# Designing a minibinder for an Arthrobacter DUF2383 protein

The target was a DUF2383 domain-containing protein from Arthrobacter.

Target sequence: MPQTEPGRTPRHESLAAYLDDHLLGAETGVRLFKAARTTWEGTKYESVFADLVQQISDERDELETLILALGYQRSRIKKGLAWIGAVGGRLGPINPLSTGKGTTGQLELETLQSIVRAKECLYRTLLVLSAHDHRFHAPRIRELLKLAQDQQDAVAKVMEETVPSRFLA

Starting binder sequence: SEEAFNRFQFYYNKFLYDQLARFKSHLEAEGLTPHNKEMISAIEEFQDVAKYIMGRYAALSPELRKVYDEMFG

A model of the two together, with the target as the first chain:
């Protein structure tokens, strides 16, 4: 007869570090998406990127709330990230911009998809954990996972629609 | 296993770092407009995070440490 053991719980140190890593990535990801919103300002894609910035910003806040609810400490470099966020708005006039129309725009759109893919990995991990720890709310994590997939698809659609302007004469 | 997890974390962050480097290189080749400077600054911040994460996992494995040192040593 197998011994009754406590339910499997997340390894405290490894999970805390993993979540902190993703919070750091989310902080810098928000900044990258805000810069990308400027790239596409004035195009028919402007609202796509405005929505992405809002969604990703809200998700960063939700992740921070989860980390604190688990009793974990926030990143030891969070002061630096907060300062960098404030500085990001001081790079001078954003308009007019010429980026996004050439092949550099392809790399921008590919990079943004890769960053959201990292976030999708987080949500897949949290969904597995939710079967073992009810502090991870499975229905909400499934919603976040779907959103991450939709966000990647939204950026991919912009990329696909703009490919001809980059690679065809 | 924990070793497989550590390897995945390390190499995924390496992939992001390298992809960001390529993006930055193209922005530099375009010229340093105010927008391109802002984007490069955001890229470099993300690269600092990726490098930090890679460094933590490199401390756990001689194999990963060798790759890390080849990238940044």
């Amino acid at each position: 007869m197998p011994q009754t053991e406590p339910g499997r719980t997340p390894r405290h140190e490894s999970l805390a570090a993993y979540l902190d890593d993703h919070l750091l990535g989310a902080e810098t990801g928000v900044r990258l998406f805000k810069a990308a919103r400027t790239t596409w300002e004035g195009t028919k894609y402007e609202s796509v990127f405005a929505d992405l910035v809002q969604q990703i910003s809200d998700e960063r806040d939700e992740l921070e709330t989860l980390i604190l609810a688990l009793g974990y400490q926030r990143s030891r470099i969070k002061k630096g990230l907060a300062w960098i966020g404030a500085v990001g708005g001081r790079l001078g006039p954003i308009n007019p911009l010429s980026t996004g129309k050439g092949t550099t725009g392809q790399l921008e759109l590919e990079t943004l998809q890769s960053i959201v893919r990292a976030k999708e990995c987080l949500y897949r991990t949290l969904l597995v954990l939710s079967a073992h720890d009810h502090r991870f709310h499975a229905p909400r994590i499934r919603e976040l996972l779907k959103l991450a997939q939709d966000q990647q698809d939204a950026v991919a659609k912009v990329m696909e629609e703009t490919v001809p302007s980059r690679f065809l004469a | 296993s924990e070793e497989a997890f550590n390897r995945f974390q390390f190499y995924y962050n390496k992939f992001l770092y390298d992809q960001l480097a390529r993006f930055k290189s193209h922005l530099e080749a375009e010229g340093l407009t105010p927008h391109n400077k802002e984007m490069i600054s955001a890229i470099e911040e993300f690269q600092d995070v990726a490098k930090y994460i890679m460094g933590r996992y490199a401390a756990l494995s001689p194999e990963l440490r060798k790759v890390y040192d080849e990238m940044f040593g």

All structures and outcomes here were computed, not measured, so experiments might tell a different story.

## Helix 2 and the middle of helix 1

Round 1 made Y57K in the starting binder, and predicted affinity fell sharply. The tyrosine, on helix 2, had only grazed the target's D21, yet the lysine variant could not be placed reliably on the target. Lysine might have seemed a natural partner for an aspartate, and the contacts did not explain the loss. The aromatic ring may have helped support the binder's own fold.

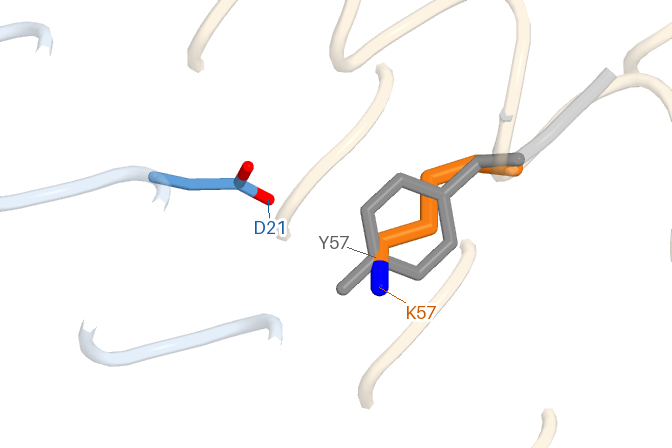
Y57K beside the target's D21, with the old side chain in gray, the new one in orange and target residues in blue. Here and below, any dashes link polar atoms that lie close in one sampled model; the description keeps to bonds found in a majority of the models.

Round 2 combined F23L+S41R, and the variant ranked far lower. On helix 1, F23 had rested against the target's T104, L107, E108 and T111, while S41 on helix 2 had hydrogen-bonded to the target's R31. No dependable complex emerged. Leucine may have covered too little surface, or the new arginine may have been repelled by R31, but the two effects could not be separated.

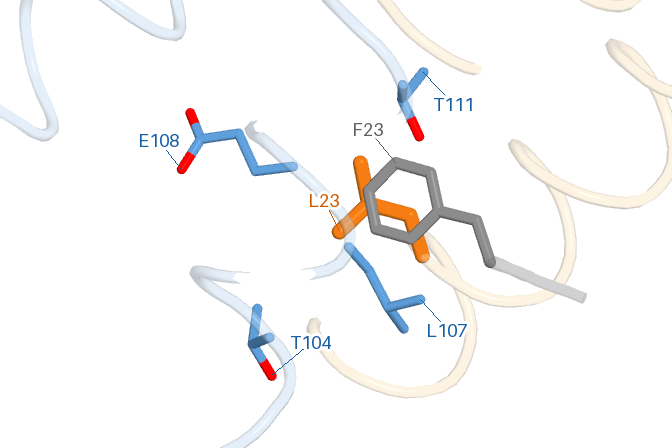
F23L with the target's T104, L107, E108 and T111.

With L20I+H35Q in round 3, the modelled interface deteriorated greatly. I20 kept the leucine's contact with the target's T111 and added the target's L32. Q35, like the histidine, touched the target's T38 and hydrogen-bonded to T39, and it also bonded to the backbone of A35. However, the binder shifted, its F23 losing the target's T111 and its F46 losing the target's G29. Reasonable local contacts thus seemed to come at the expense of aromatic packing elsewhere.

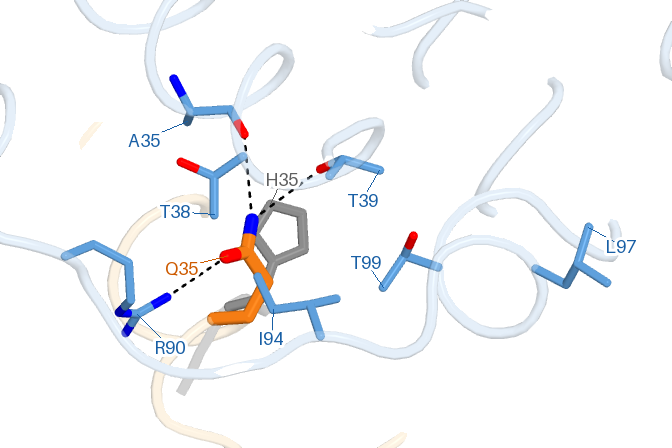
H35Q among target residues including A35, T38 and T39.

Round 4 introduced F15H+F23W, and predicted affinity rose. Position 15 only skimmed the target's S114 with either side chain. W23 kept the phenylalanine's contacts with the target's L107, E108 and T111, gave up T104 and reached the target's L32, while the binder's L16 gained the target's I115. The larger ring, bridging two target helices, was a plausible cause, although neither substitution was tested alone. Both were carried forward in the new running best.

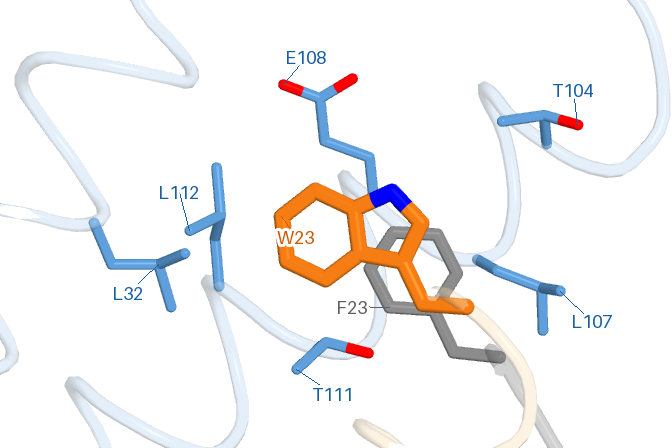
F23W with the target's L32, T104, L107, E108, T111 and L112.

The round 5 variant, L32Y+A42D, was expected to be a much weaker binder. The binder's loop residue L32 had no consistent partner, and tyrosine there reached the target's I94. A42, however, had sat snugly against the target's R31 and L32, and aspartate hardly engaged either. The binder moved, its E38 and S41 lost their salt bridge and hydrogen bond to R31, and its M39 left the target's A36. Despite some new contacts elsewhere, a charge at this tight, partly nonpolar spot may have been too disruptive.

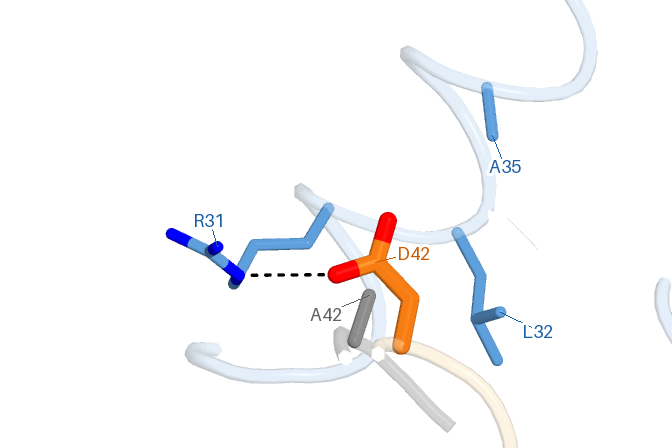
A42D near the target's R31, L32 and A35.

## The start of helix 1 and the middle of helix 2

In round 6, F8L lowered predicted affinity. The phenylalanine on helix 1 had lain against the target's C121, whereas leucine made no lasting contact. The binder's Y12 gained a hydrogen bond to the backbone of the target's A118, and its E38 gained contact with the target's L91, but these apparently did not compensate. Position 8 seemed to need the ring's reach as well as its hydrophobicity.

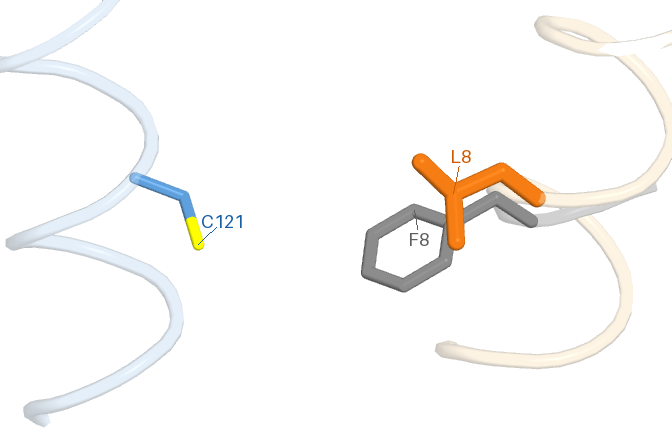
F8L beside the target's C121.

Round 7 tested E45I, which ranked far below the running best. The glutamate on helix 2 had both leaned against the target's R31 and formed a salt bridge with it. With isoleucine, the binder's position became uncertain. A nonpolar side chain cannot balance an arginine's charge, so the missing salt bridge was a likely cause.

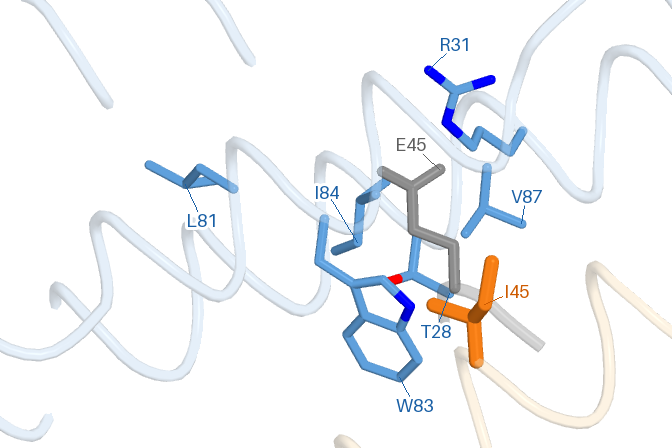
E45I among target residues including T28, R31, L81 and I84.

The modelled interface improved with Q9N in round 8. The glutamine on helix 1 had pressed against the target's Y18, and asparagine, one methylene shorter, only brushed it. On helix 2, the binder's R56 gained contact with the target's A17. The shorter side chain may have let the binder settle more comfortably, though the contacts gave no firm explanation. Q9N joined F15H and F23W in the running best.

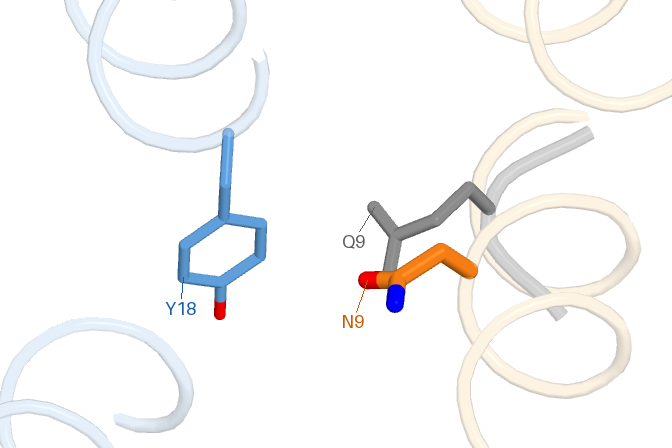
Q9N beside the target's Y18.

Round 9 paired H35Q+E45F, and predicted affinity was far lower. In the running best, H35 touched the target's T38 and hydrogen-bonded to T39 and T99, while E45 lay against the target's T28 and L81 and paired with R31. The variant had no trustworthy binding arrangement. Removing the glutamate's charge could have been enough, as round 7 suggested, but the glutamine may also have contributed.

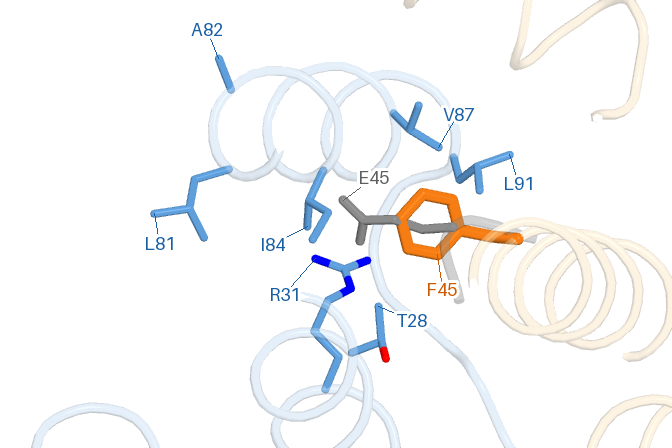
E45F among target residues including T28, R31 and L81.

After N9W+E45Y in round 10, the modelled interface deteriorated severely. W9 reached beyond the asparagine's light touch on the target's Y18, contacting the target's H22 and hydrogen-bonding to D21. Y45 lay against the target's R31 and I84 but could not form a salt bridge. The binder shifted and picked up other contacts, but its E38 also lost the salt bridge to R31, its L16 left the target's S114, and its R56 left the target's A17. Either ring could have caused the movement, and the result again fitted a need for negative charge beside R31.

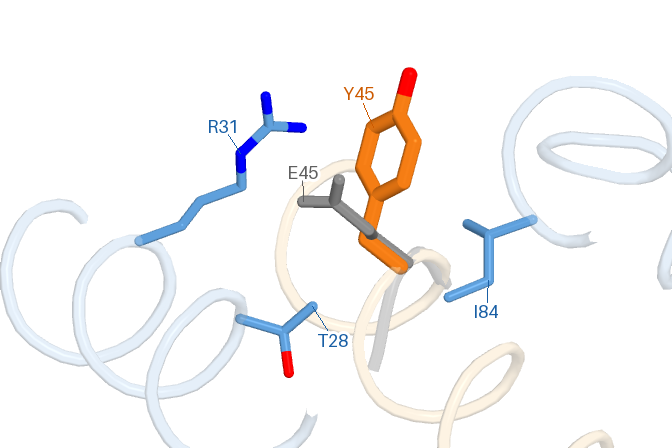
E45Y with the target's T28, R31 and I84, with the old binder superimposed on the new pose.

## Toward the ends of the helices

Round 11 made R56N, and predicted affinity dropped steeply. The arginine on helix 2 had formed a salt bridge with the target's D21 and rested against A17. Asparagine, shorter and neutral, scarcely reached D21. Since this substitution came alone, it was good evidence that the model favored a long, positive side chain here.

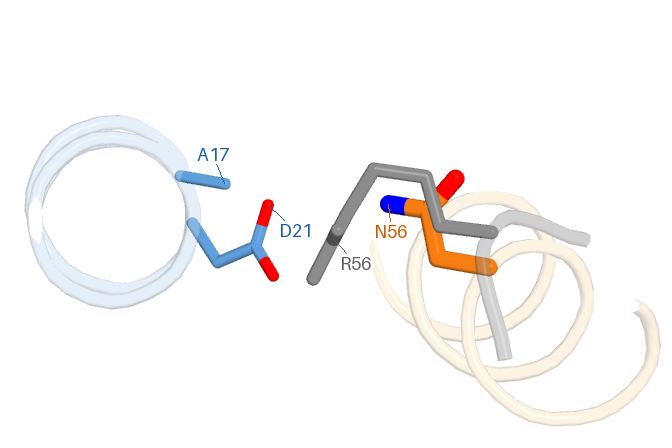
R56N with the target's A17 and D21.

R22P+I53D, in round 12, gave a variant expected to bind far more weakly. R22 had made only glancing contact with the target's L107, and I53 had sat against the target's D21. The new complex could not be modelled with any certainty. Both substitutions carried a chemical risk: proline lacks the backbone NH needed within helix 1, and aspartate at 53 would put a negative charge next to D21.

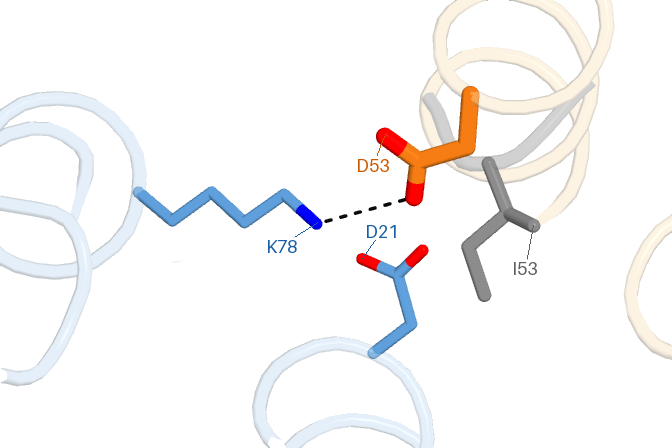
I53D near the target's D21 and K78.

Round 13 brought E2R+Q19E, and predicted affinity was essentially unchanged. R2 replaced a salt bridge to the target's R11 with a like-charge encounter, but hydrogen-bonded to the target's S14. E19 kept the glutamine's contact with the target's T111 and hydrogen bond to S114, while approaching the negative E110. As the binder shifted, its D48 paired with the target's R90, its H26 reached the target's S98, and its R56 lost the target's A17. Gains and losses may have cancelled, and neither substitution was kept.

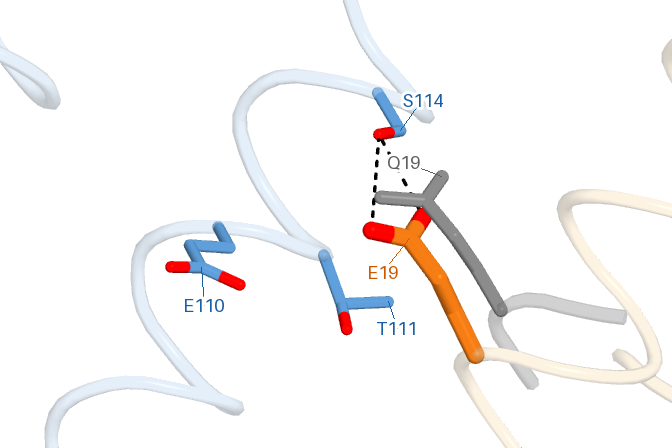
Q19E with the target's E110, T111 and S114.

The variant with F5K ranked far lower in round 14. Near the start of helix 1, the phenylalanine had nestled against the target's Y18, and with lysine no convincing placement was found. A flexible, charged chain was probably a poor replacement for a broad nonpolar ring beside that tyrosine.

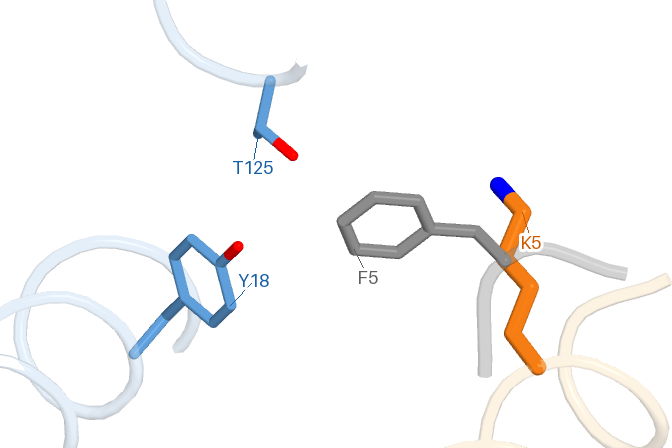
F5K with the target's Y18 and T125.

In round 15, E30I left predicted affinity about level. The glutamate at the end of helix 1 had touched and hydrogen-bonded to the target's T104, which isoleucine only grazed. The bond apparently added little, perhaps because water could serve the same polar groups equally well. The running best kept E30.

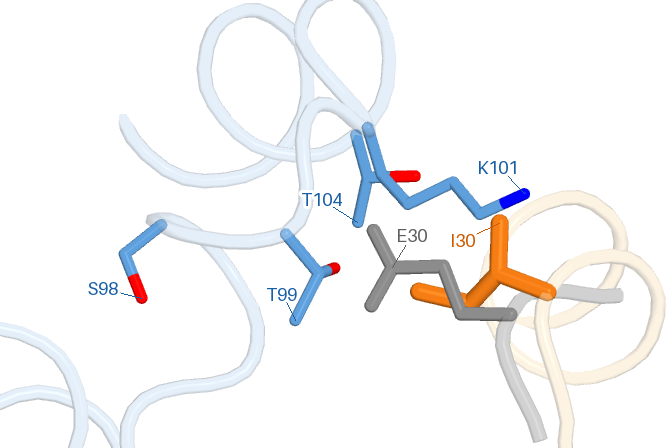
E30I near the target's S98, T99, K101 and T104.

## Helix 1 along the target's T104 to I115

Round 16 combined L16H+L27M, and predicted affinity fell a long way. L16 had fitted against the target's S114 and I115, and L27 against the target's T104. The variant's binding mode was unresolved. A polar histidine beside I115 was a plausible problem, but the more flexible methionine could not be cleared of blame.

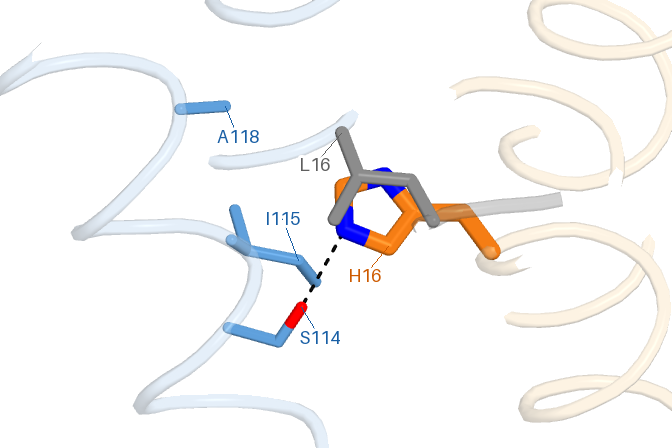
L16H with the target's S114, I115 and A118.

With W23R in round 17, the design was expected to be a far weaker binder. Tryptophan had spanned the target's L32, L107, E108 and T111, and the arginine variant found no reliable position. Although E108 offered an opposite charge, the site appeared to need a broad ring against its leucines. That reading also fitted the earlier variants containing leucine or tryptophan at 23.

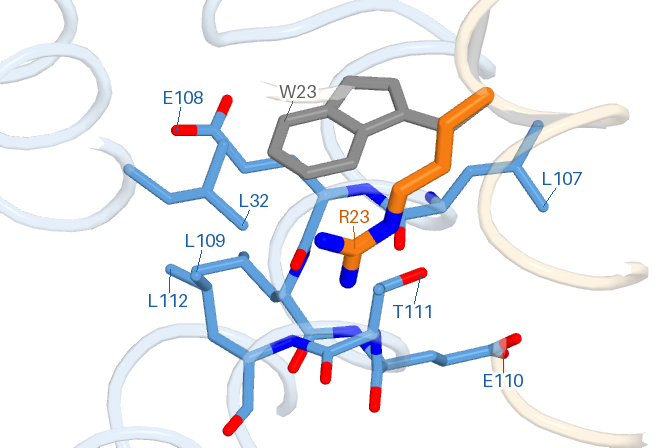
W23R among target residues including L32, L107, E108 and T111, with the variant superimposed on the earlier design's pose.

Round 18 tried E30N, which ranked about the same as the running best and was not kept. Asparagine preserved the hydrogen bond to the target's T104 but not the glutamate's packing, and the binder's F46 lost contact with the target's G25. Together with E30I, this suggested that neither charge nor hydrogen bonding mattered much at position 30.

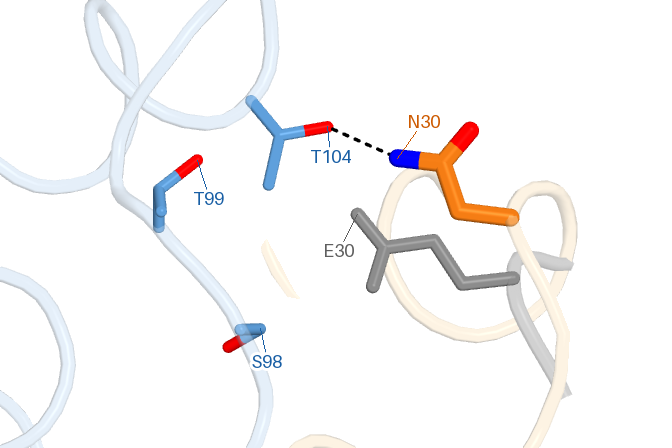
E30N with the target's S98, T99 and T104.

## What the target asks of a binder

The best design overall came from round 8 and carried Q9N+F15H+F23W. Its predicted affinity was far higher than that of the starting binder, and its interface was modelled with confidence.

Final binder sequence: SEEAFNRFNFYYNKHLYDQLARWKSHLEAEGLTPHNKEMISAIEEFQDVAKYIMGRYAALSPELRKVYDEMFG

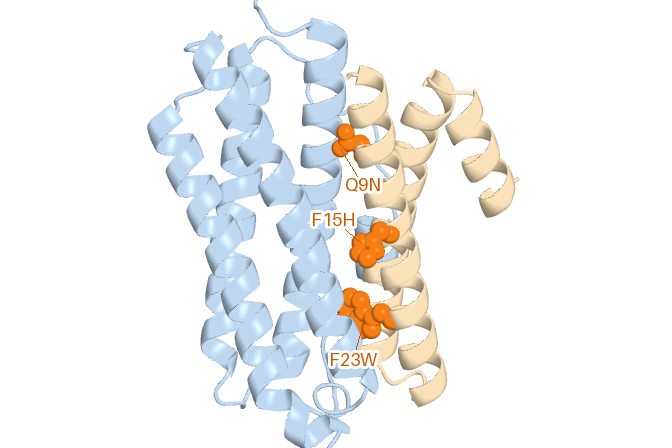
The whole final complex, with the target in pale blue, the binder in pale orange and the side chains changed by Q9N+F15H+F23W as orange spheres.

On the binder's helix 1, the predictions favored aromatic side chains: F5 against the target's Y18, F8 against the target's C121, and W23 between the target's L32 and L107. Asparagine was preferred to glutamine at 9, while position 30 accepted polar and nonpolar residues alike. The contribution of the binder's H15 remained unknown.

On helix 2, they favored complementary charges, with E45 facing the target's R31 and R56 facing the target's D21. The binder's E38 and S41 also engaged R31, and its Y57 mattered despite little direct contact. Evidence from paired substitutions more tentatively supported a small residue at 42, histidine at 35, and nonpolar side chains at 16 and 53. The binder's Y12, F46, V49 and Y52 also lined the interface but were never varied.

The predictions argued against shrinking the ring at 8, putting positive charges in place of the rings at 5, 23 or 57, and neutralizing 45 or 56. With less certainty, they also discouraged proline within helix 1, arginine at 41 and aspartate at 42 or 53.